# Reading a nanobody interface on acyl-CoA-binding protein

The target is an acyl-CoA-binding protein from the fungal family Mycenaceae, and the binder is a 125-residue nanobody. All structures and binding outcomes here are computed predictions rather than measurements.

Target sequence: MAKEKFEAATEIAKNLPRHASLKRSGDDALYLYGYYMQATAGDNNTPRPGASLKAKWDAWNSAKGTPKEKACTMYVERVVKILTAAGDPESKRYLAQIEAAK

Starting nanobody: QVQLQESGGGLVQAGGSLRLSCAASGRTFSIYVMGWFRQAPGKEREFVATINWRDGSTYYTDSVKGRFTISRDNAKNTVYLQMNSLKPDDTAVYYCAATTTPGFFTDIEELYDYWGQGTQVTVSS

Structure prediction before any mutation:
Amino acid sequence: MAKEKFEAATEIAKNLPRHASLKRSGDDALYLYGYYMQATAGDNNTPRPGASLKAKWDAWNSAKGTPKEKACTMYVERVVKILTAAGDPESKRYLAQIEAAK
Amino acid sequence: QVQLQESGGGLVQAGGSLRLSCAASGRTFSIYVMGWFRQAPGKEREFVATINWRDGSTYYTDSVKGRFTISRDNAKNTVYLQMNSLKPDDTAVYYCAATTTPGFFTDIEELYDYWGQGTQVTVSS
Repeated sequence: MAKEKFEAATEIAKNLPRHASLKRSGDDALYLYGYYMQATAGDNNTPRPGASLKAKWDAWNSAKGTPKEKACTMYVERVVKILTAAGDPESKRYLAQIEAAK
Repeated sequence: QVQLQESGGGLVQAGGSLRLSCAASGRTFSIYVMGWFRQAPGKEREFVATINWRDGSTYYTDSVKGRFTISRDNAKNTVYLQMNSLKPDDTAVYYCAATTTPGFFTDIEELYDYWGQGTQVTVSS
């Protein structure tokens, strides 16, 4: 259930840069990255890197302790939030794909 | 673990063309997406183009659509940015970037793990 929706959401997210009307932020991107890593790799047990990689590391580290199934849910809910805010027909089709995933 | 080296920058007159190259070395099998960003004087760095390393799909910022083409040469682990119909507004330092993470929001620079040093492109009037 959560895994199937997560897989659908990650496939949909690959196409979001092509979606001209969709507004997205660096915070959204980092949130999705953090929970993607938590869902697929678990807790961040790596040393904090220097300068240019800190934002991704911090995003993954802030998800630490979240069970993998819940991390899938966090990721999916943020993708749904982004698509819902966009509200256009293509975003509605993506929402239906996520809801239909089993 | 991935090193990126840009080349091909220079001075060109408006309406001209340049091709930038970005050679990747190291653990290149782990690359998911490569892209180009640029930073003009006094401005924030901005997204230009990306190419998905596995399926070849591409995405461009609106101001370069139809003028710039991103492509790849898998045998050389190299990405190219063909820049045609150059305008003075295209003047910037161009940076190659790569990520090993699945490419959602690939136009957001915070998701890129590896960066080149940049190559200057100057378009004169």

Numbering runs sequentially along each chain, with no antibody scheme. The target's site combines helical residues, including Ala13, Ala29, Leu32, Tyr33, Tyr36 and Lys56, with loop residues such as Leu16, Arg18 and Arg24. The nanobody meets it mainly through its CDR3 loop, with some contact from CDR2. Each step edits the best design so far, called the reference.

## Y59Q and F105L

Do Y59Q and F105L together tend to improve or spoil binding?

They are predicted to improve it. In CDR2, Tyr59 lies against the target's Pro17 and Arg18, hydrogen-bonding to the Pro17 backbone, whereas Gln59 bonds to the backbone of Asn15. In CDR3, Leu105 keeps the phenylalanine's contacts with the target's Leu16, Arg24, Asp28, Ala29 and Leu32, gives up Ile82, and adds a backbone-to-backbone hydrogen bond with Ala13.

The smaller side chain may let the loop settle closer, though neither edit can be credited alone. Both are carried forward as the new reference.

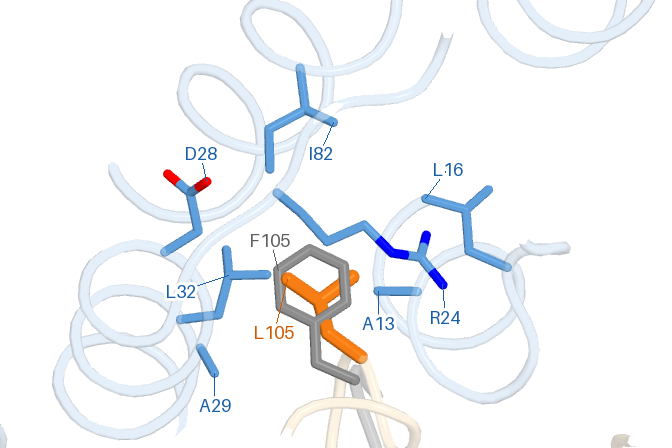
F105L, with the old side chain in gray, the new one in orange, and target residues including Ala13, Leu16 and Leu32 in blue. Each close-up shows one of several predicted models, with close polar atoms joined by dashes; some don't hold up in repeat predictions, and the text doesn't count them.

## D107E and L111Y

How would you characterise the outcome of D107E with L111Y?

Predicted binding is severely impaired. The binder's Asp107 forms salt bridges with the target's Arg18 and Arg24, but the longer glutamate keeps only Arg24. Tyr111 retains the backbone hydrogen bond to the target's Lys56 and rests against that residue instead of Ala29. Losing the Arg18 bridge is a plausible cause, although the edits are not separated. Neither is kept.

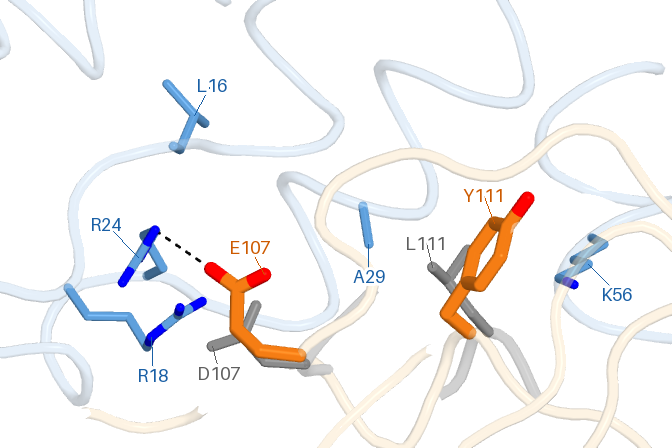
D107E and L111Y near the target's Arg18, Arg24, Ala29 and Lys56.

## T101V and D113Y

Do T101V and D113Y make a better, worse or equivalent binder?

A far worse one is predicted, with no reliable bound arrangement. In the reference, CDR3's Thr101 touches the target's Tyr33 and hydrogen-bonds to Lys56, while Asp113 touches Leu53 and forms a salt bridge with that same lysine. Valine has no hydroxyl and tyrosine no charge, so the pair probably deprives Lys56 of polar partners. Both edits are dropped.

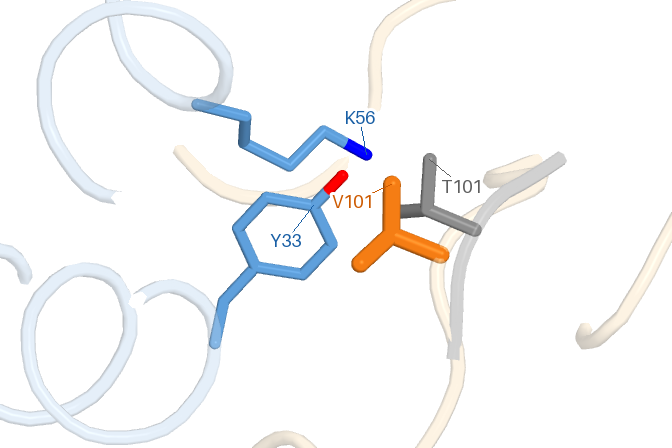
T101V laid onto the earlier design's pose, beside the target's Tyr33 and Lys56.

## F104D

Is F104D favourable or unfavourable for binding?

It is predicted to be unfavourable. The ring of CDR3's Phe104 nestles among the target's Thr10, Ala13, Lys14, Leu32, Tyr36 and Tyr75. Aspartate only grazes Ala13 and Lys14, and the binder's Phe47 loses its contact with the target's Arg18. A short, charged side chain seems a poor substitute in this largely nonpolar pocket, and Phe104 stays.

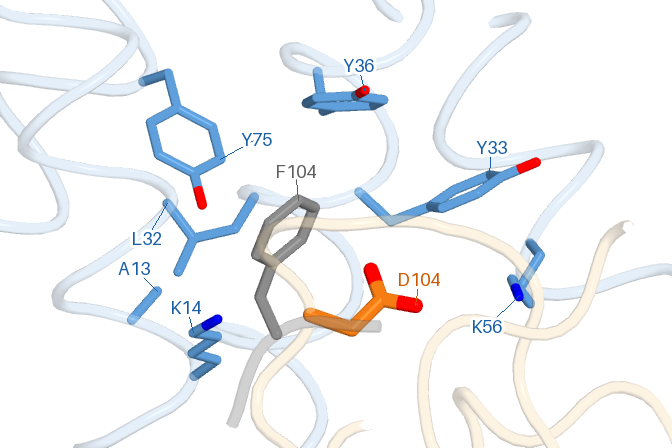
F104D among target residues including Ala13, Lys14, Leu32, Tyr36 and Tyr75.

## P102A

Were the binder to carry P102A, how would it fare?

Likely worse than the reference, by prediction. CDR3's Pro102 rests on the target's Tyr36 and Met37, while alanine reaches only Tyr36. The nearby Phe104 also loses touch with the target's Tyr75. Proline may both supply nonpolar surface and hold the loop in shape, and it is retained.

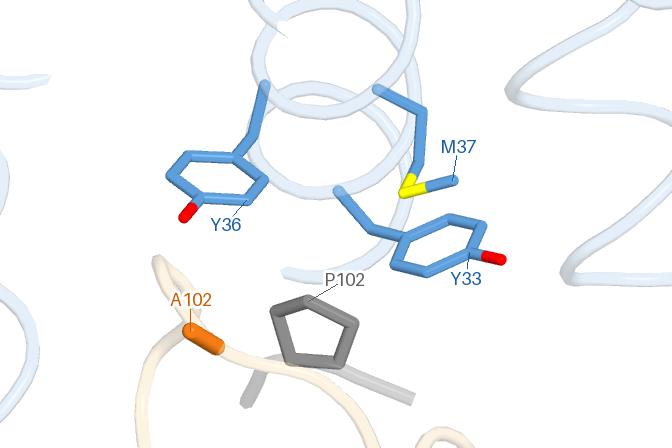
P102A beside the target's Tyr33, Tyr36 and Met37.

## S57P and T101I

Does combining S57P with T101I help or harm binding?

It is predicted to do great harm. CDR2's Ser57 hydrogen-bonds to the target's Asn15, which proline merely brushes. Ile101 lies against the target's Tyr33 and Lys56 but cannot make the threonine's hydrogen bond to the lysine. Each edit removes a hydroxyl, so either could be responsible, and both are discarded.

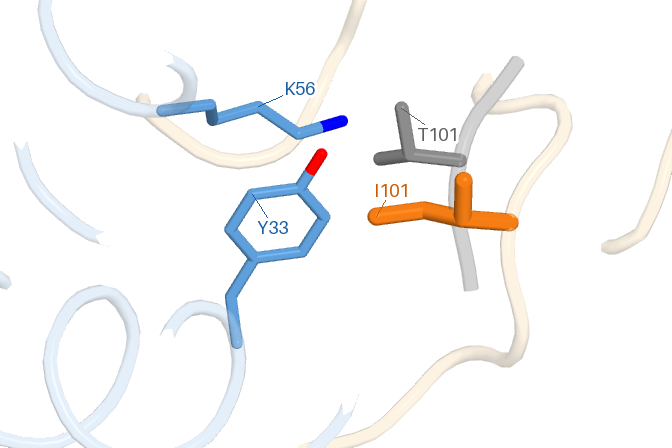
T101I next to the target's Tyr33 and Lys56.

## I108S

What is the binding outcome of I108S?

Predicted binding is about unchanged. CDR3's Ile108 covers the target's Arg24, Ser25 and Ala29, whereas serine only skims Ser25, Gly26 and Ala29. The binder's Glu110 picks up a contact with the target's Leu30. The isoleucine's packing appears dispensable, but with no gain the reference stands.

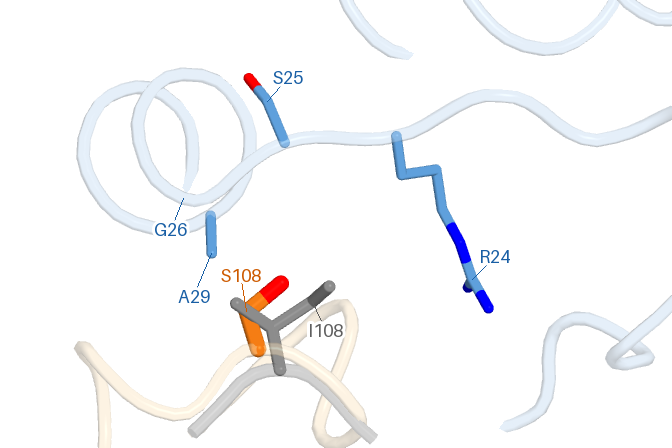
I108S near the target's Arg24, Ser25, Gly26 and Ala29.

## L105G

Is the L105G variant better, worse or equivalent?

It is far worse in the prediction. Glycine has no side chain to fill the space between the target's Leu16, Ala29 and Leu32, and it keeps only faint contact with Ala13 and Pro17. The backbone hydrogen bond to Ala13 disappears and the nanobody shifts on the target. The leucine probably anchors the loop, and it stays.

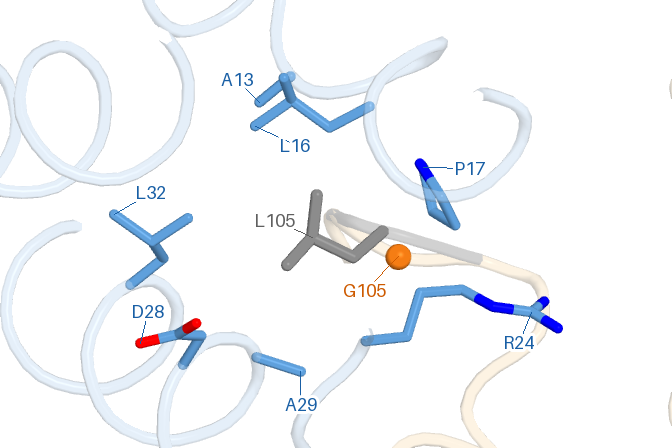
L105G among target residues including Ala13, Leu16, Pro17, Ala29 and Leu32.

## L111F

Does L111F work for or against binding?

Neither, as it looks neutral in the prediction. Like leucine, CDR3's Phe111 touches the target's Ala29 and makes a backbone hydrogen bond to Lys56. Its ring adds packing against Tyr33 and Lys56. There seems to be room for an aromatic group but little reward for it, so Leu111 remains.

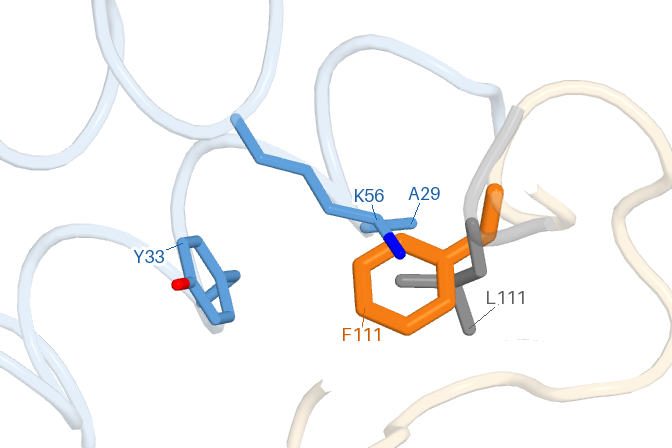
L111F beside the target's Ala29, Tyr33 and Lys56.

## I108L

How would a binder with I108L compare with the reference?

It is expected to be on par. Leucine sits against the same target residues as isoleucine: Arg24, Ser25 and Ala29. Elsewhere, the binder's Gln59 loses its hydrogen bond to the target's Asn15 without evident cost. Together with the serine result, this suggests that position 108 is permissive. The edit is not adopted.

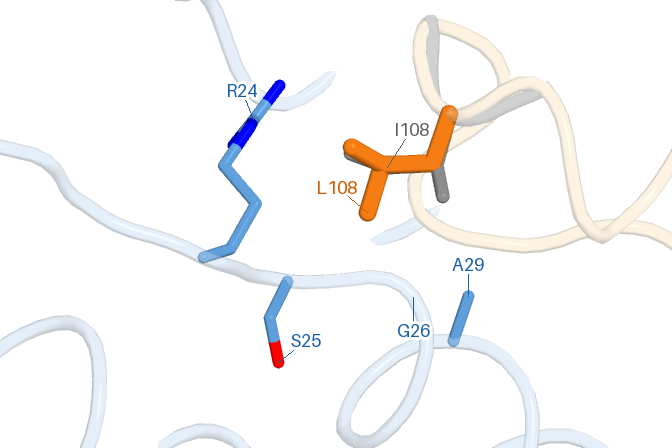
I108L near the target's Arg24, Ser25, Gly26 and Ala29.

## I108S and L111D

Do I108S and L111D together tend to improve or spoil binding?

They are predicted to spoil it badly, and no dependable pose emerges. In the reference, both of these CDR3 side chains lie against the target's Ala29. Since I108S alone is neutral, suspicion falls on Asp111, which brings a charge to a nonpolar contact. Losing both hydrophobic side chains at once could also be the cause. The pair is set aside.

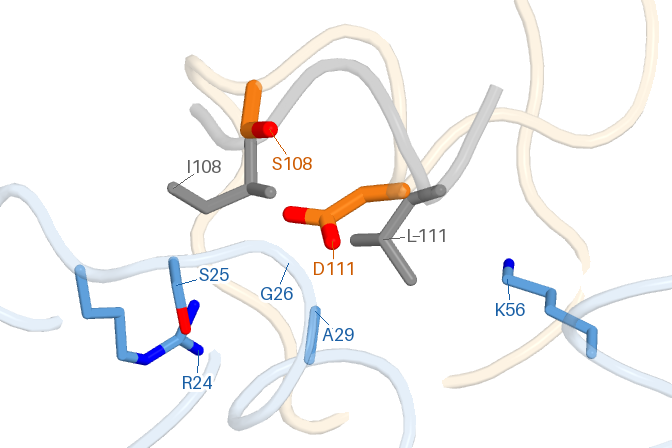
I108S and L111D with the target's Arg24, Ser25, Ala29 and Lys56.

## L105Y

How would you describe the effect of L105Y?

Modelled binding is greatly impaired. The binder's Tyr105 still contacts the target's Arg24, Asp28 and Ala29, but loses Leu16, Leu32 and the backbone hydrogen bond to Ala13. The starting phenylalanine does reach both leucines, so ring size alone is an unlikely explanation. The added hydroxyl may be hard to accommodate. Leu105 is kept.

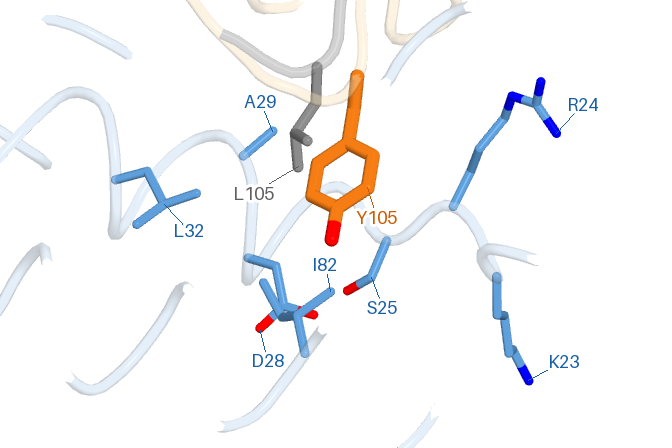
L105Y among target residues including Arg24, Asp28, Ala29 and Leu32.

## F104Y

Does F104Y give a better, worse or equivalent binder?

A much worse binder is predicted. Although it adds just a hydroxyl, the binder's Tyr104 loses the phenylalanine's pocket contacts, including the target's Leu32, Tyr36 and Tyr75, and rests on Tyr33 as the nanobody changes position. The pocket may lack either room or a partner for a polar tip. The reference keeps Phe104.

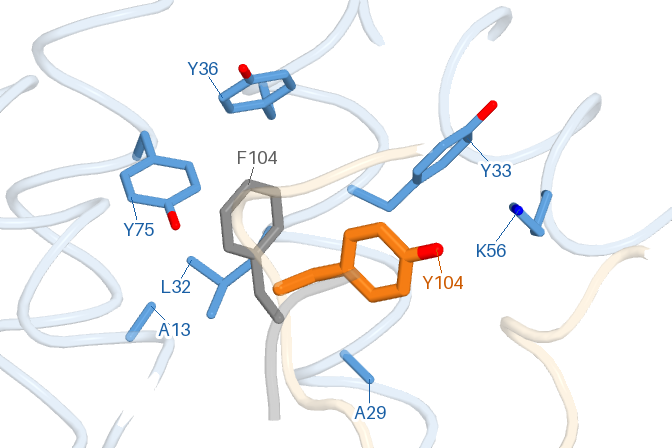
F104Y near target residues including Leu32, Tyr33, Tyr36 and Tyr75.

## F104Y and L105I

Is F104Y paired with L105I favourable or unfavourable?

The prediction is strongly unfavourable. The binder's Tyr104 again touches only the target's Tyr33. Ile105 keeps just Ala29 from the leucine's contacts and lacks the backbone bond to Ala13. Because F104Y is very damaging alone, this step says little about isoleucine beyond its failure to rescue the design. Neither edit goes forward.

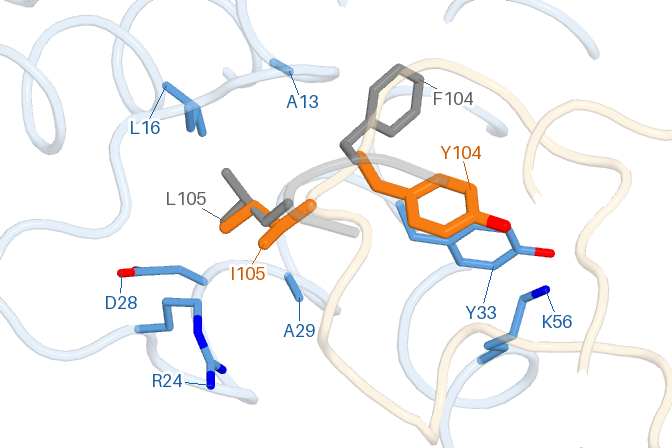
F104Y and L105I with target residues including Ala13, Leu16, Ala29 and Tyr33.

## T106W

How would the binder fare with T106W?

Likely level with the reference, according to the prediction. Both threonine and the much larger tryptophan make only glancing contact with the target's Lys14. This CDR3 side chain probably points away from the interface, where extra bulk does little. Thr106 remains.

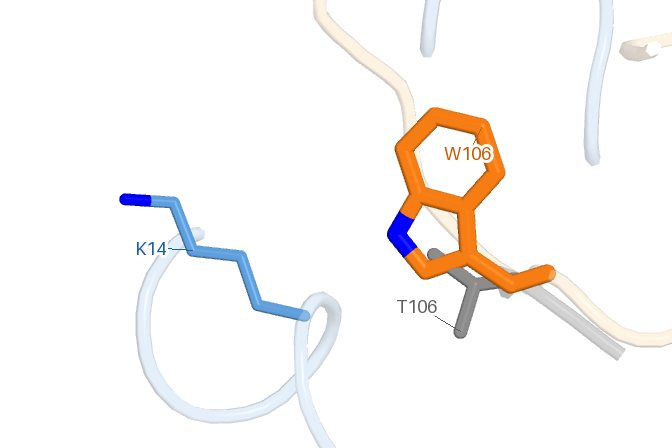
T106W beside the target's Lys14.

## F104K

Does F104K tend to strengthen or weaken binding?

It is predicted to weaken it sharply, leaving no trustworthy pose. Lysine replaces the flat ring that meets the target's Leu32, Tyr36 and Tyr75 with a flexible, charged chain. As with aspartate and tyrosine, a polar group appears ill suited to this pocket. The edit is rejected.

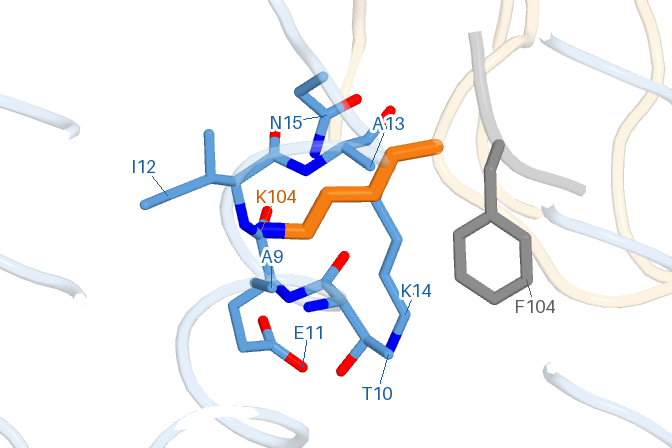
F104K laid onto the earlier design's pose, along the target's Ala9 to Asn15.

## F104M and D107S

What outcome follows from F104M with D107S?

Predicted binding is heavily impaired, and the nanobody cannot be placed with confidence. Methionine is nonpolar but lacks the ring that fills the pocket by the target's Tyr36, while serine cannot form the aspartate's salt bridges with the target's Arg18 and Arg24. Either loss might be enough. Both edits are dropped.

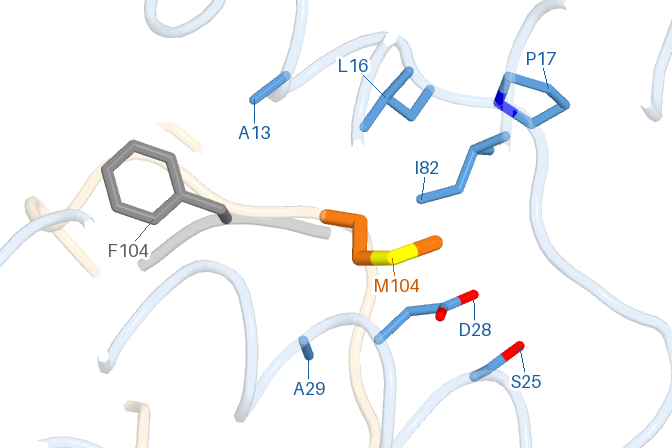
F104M with target residues including Ala13, Leu16, Pro17 and Ala29.

## N52R and L111Y

Is the binder with N52R and L111Y better, worse or equivalent?

It is predicted to be equivalent. CDR2's Asn52 has no steady target contact, while arginine reaches the target's Lys14 and hydrogen-bonds to its backbone. Tyr111 behaves like Phe111, touching the target's Ala29, Tyr33 and Lys56 and keeping the backbone bond.

The added contacts bring no net gain, and neither edit is kept. Tolerance of Tyr111 here points to D107E as the likelier cause of the earlier loss, though neither is tested alone.

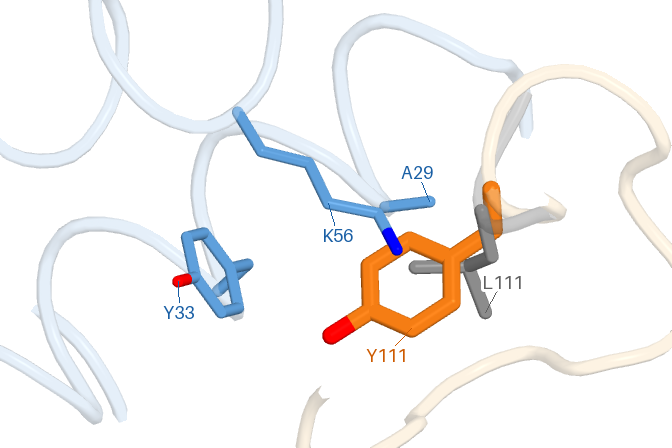
L111Y beside the target's Ala29, Tyr33 and Lys56.

## T99L

Is T99L favourable or unfavourable for binding?

It is predicted to be favourable. CDR3's Thr99 hydrogen-bonds to the target's Lys56, whereas leucine hardly meets it. The binder's Gln59 also loses its bond to the target's Asn15. These contacts do not explain the gain. Lys56 still has polar partners in the binder's Thr101, Asp113 and the backbone of Leu111, which may make the threonine expendable. T99L is carried forward.

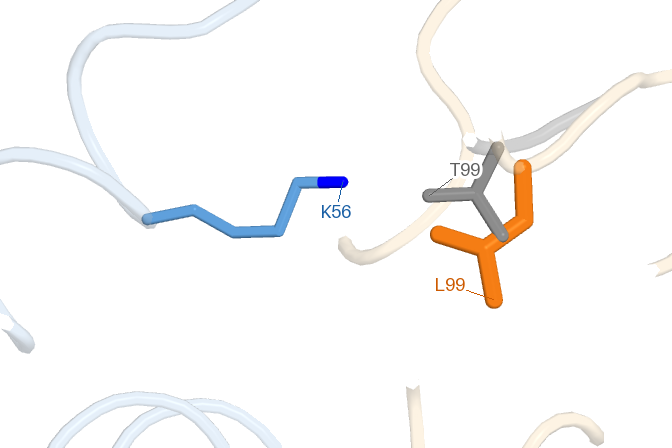
T99L next to the target's Lys56.

## The resulting design

The best design overall carries Y59Q, T99L and F105L. It is predicted to bind far better than the starting nanobody, with moderate confidence in the modelled interface.

Final sequence: QVQLQESGGGLVQAGGSLRLSCAASGRTFSIYVMGWFRQAPGKEREFVATINWRDGSTQYTDSVKGRFTISRDNAKNTVYLQMNSLKPDDTAVYYCAALTTPGFLTDIEELYDYWGQGTQVTVSS

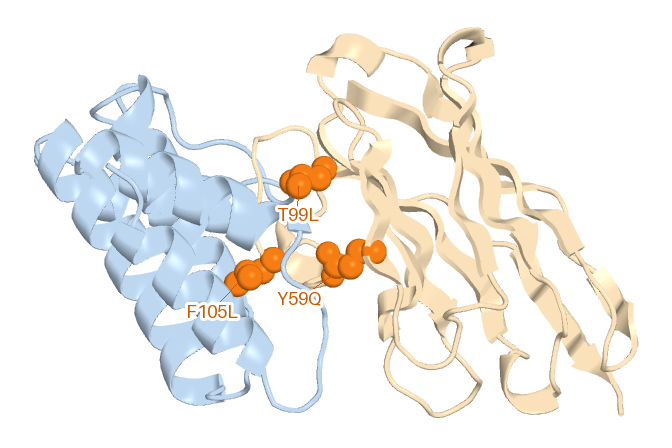
The whole final complex, with the target in pale blue, the binder in pale orange, and side chains that differ from the start as orange spheres.

## What this target wants from a binder

The predictions favour a nonpolar core on CDR3: Phe104 in the pocket by the target's Leu32, Tyr36 and Tyr75, Leu105 between Leu16, Ala29 and Leu32, and Pro102 against Tyr36 and Met37. They disfavour charged residues or tyrosine at 104, glycine or tyrosine at 105, and alanine at 102.

Around that core, they favour keeping the binder's Asp107 for the target's Arg18 and Arg24, Thr101 and Asp113 for Lys56, and Ser57 for Asn15. This evidence is less direct, since each is changed only alongside another edit.

Leucine is preferred over threonine at binder position 99. Positions 106 and 108 tolerate the substitutions tried singly, and 111 accepts leucine or an aromatic ring, but aspartate there is best avoided. Extra contacts at these outer positions offer little predicted benefit compared with preserving the fit of the core.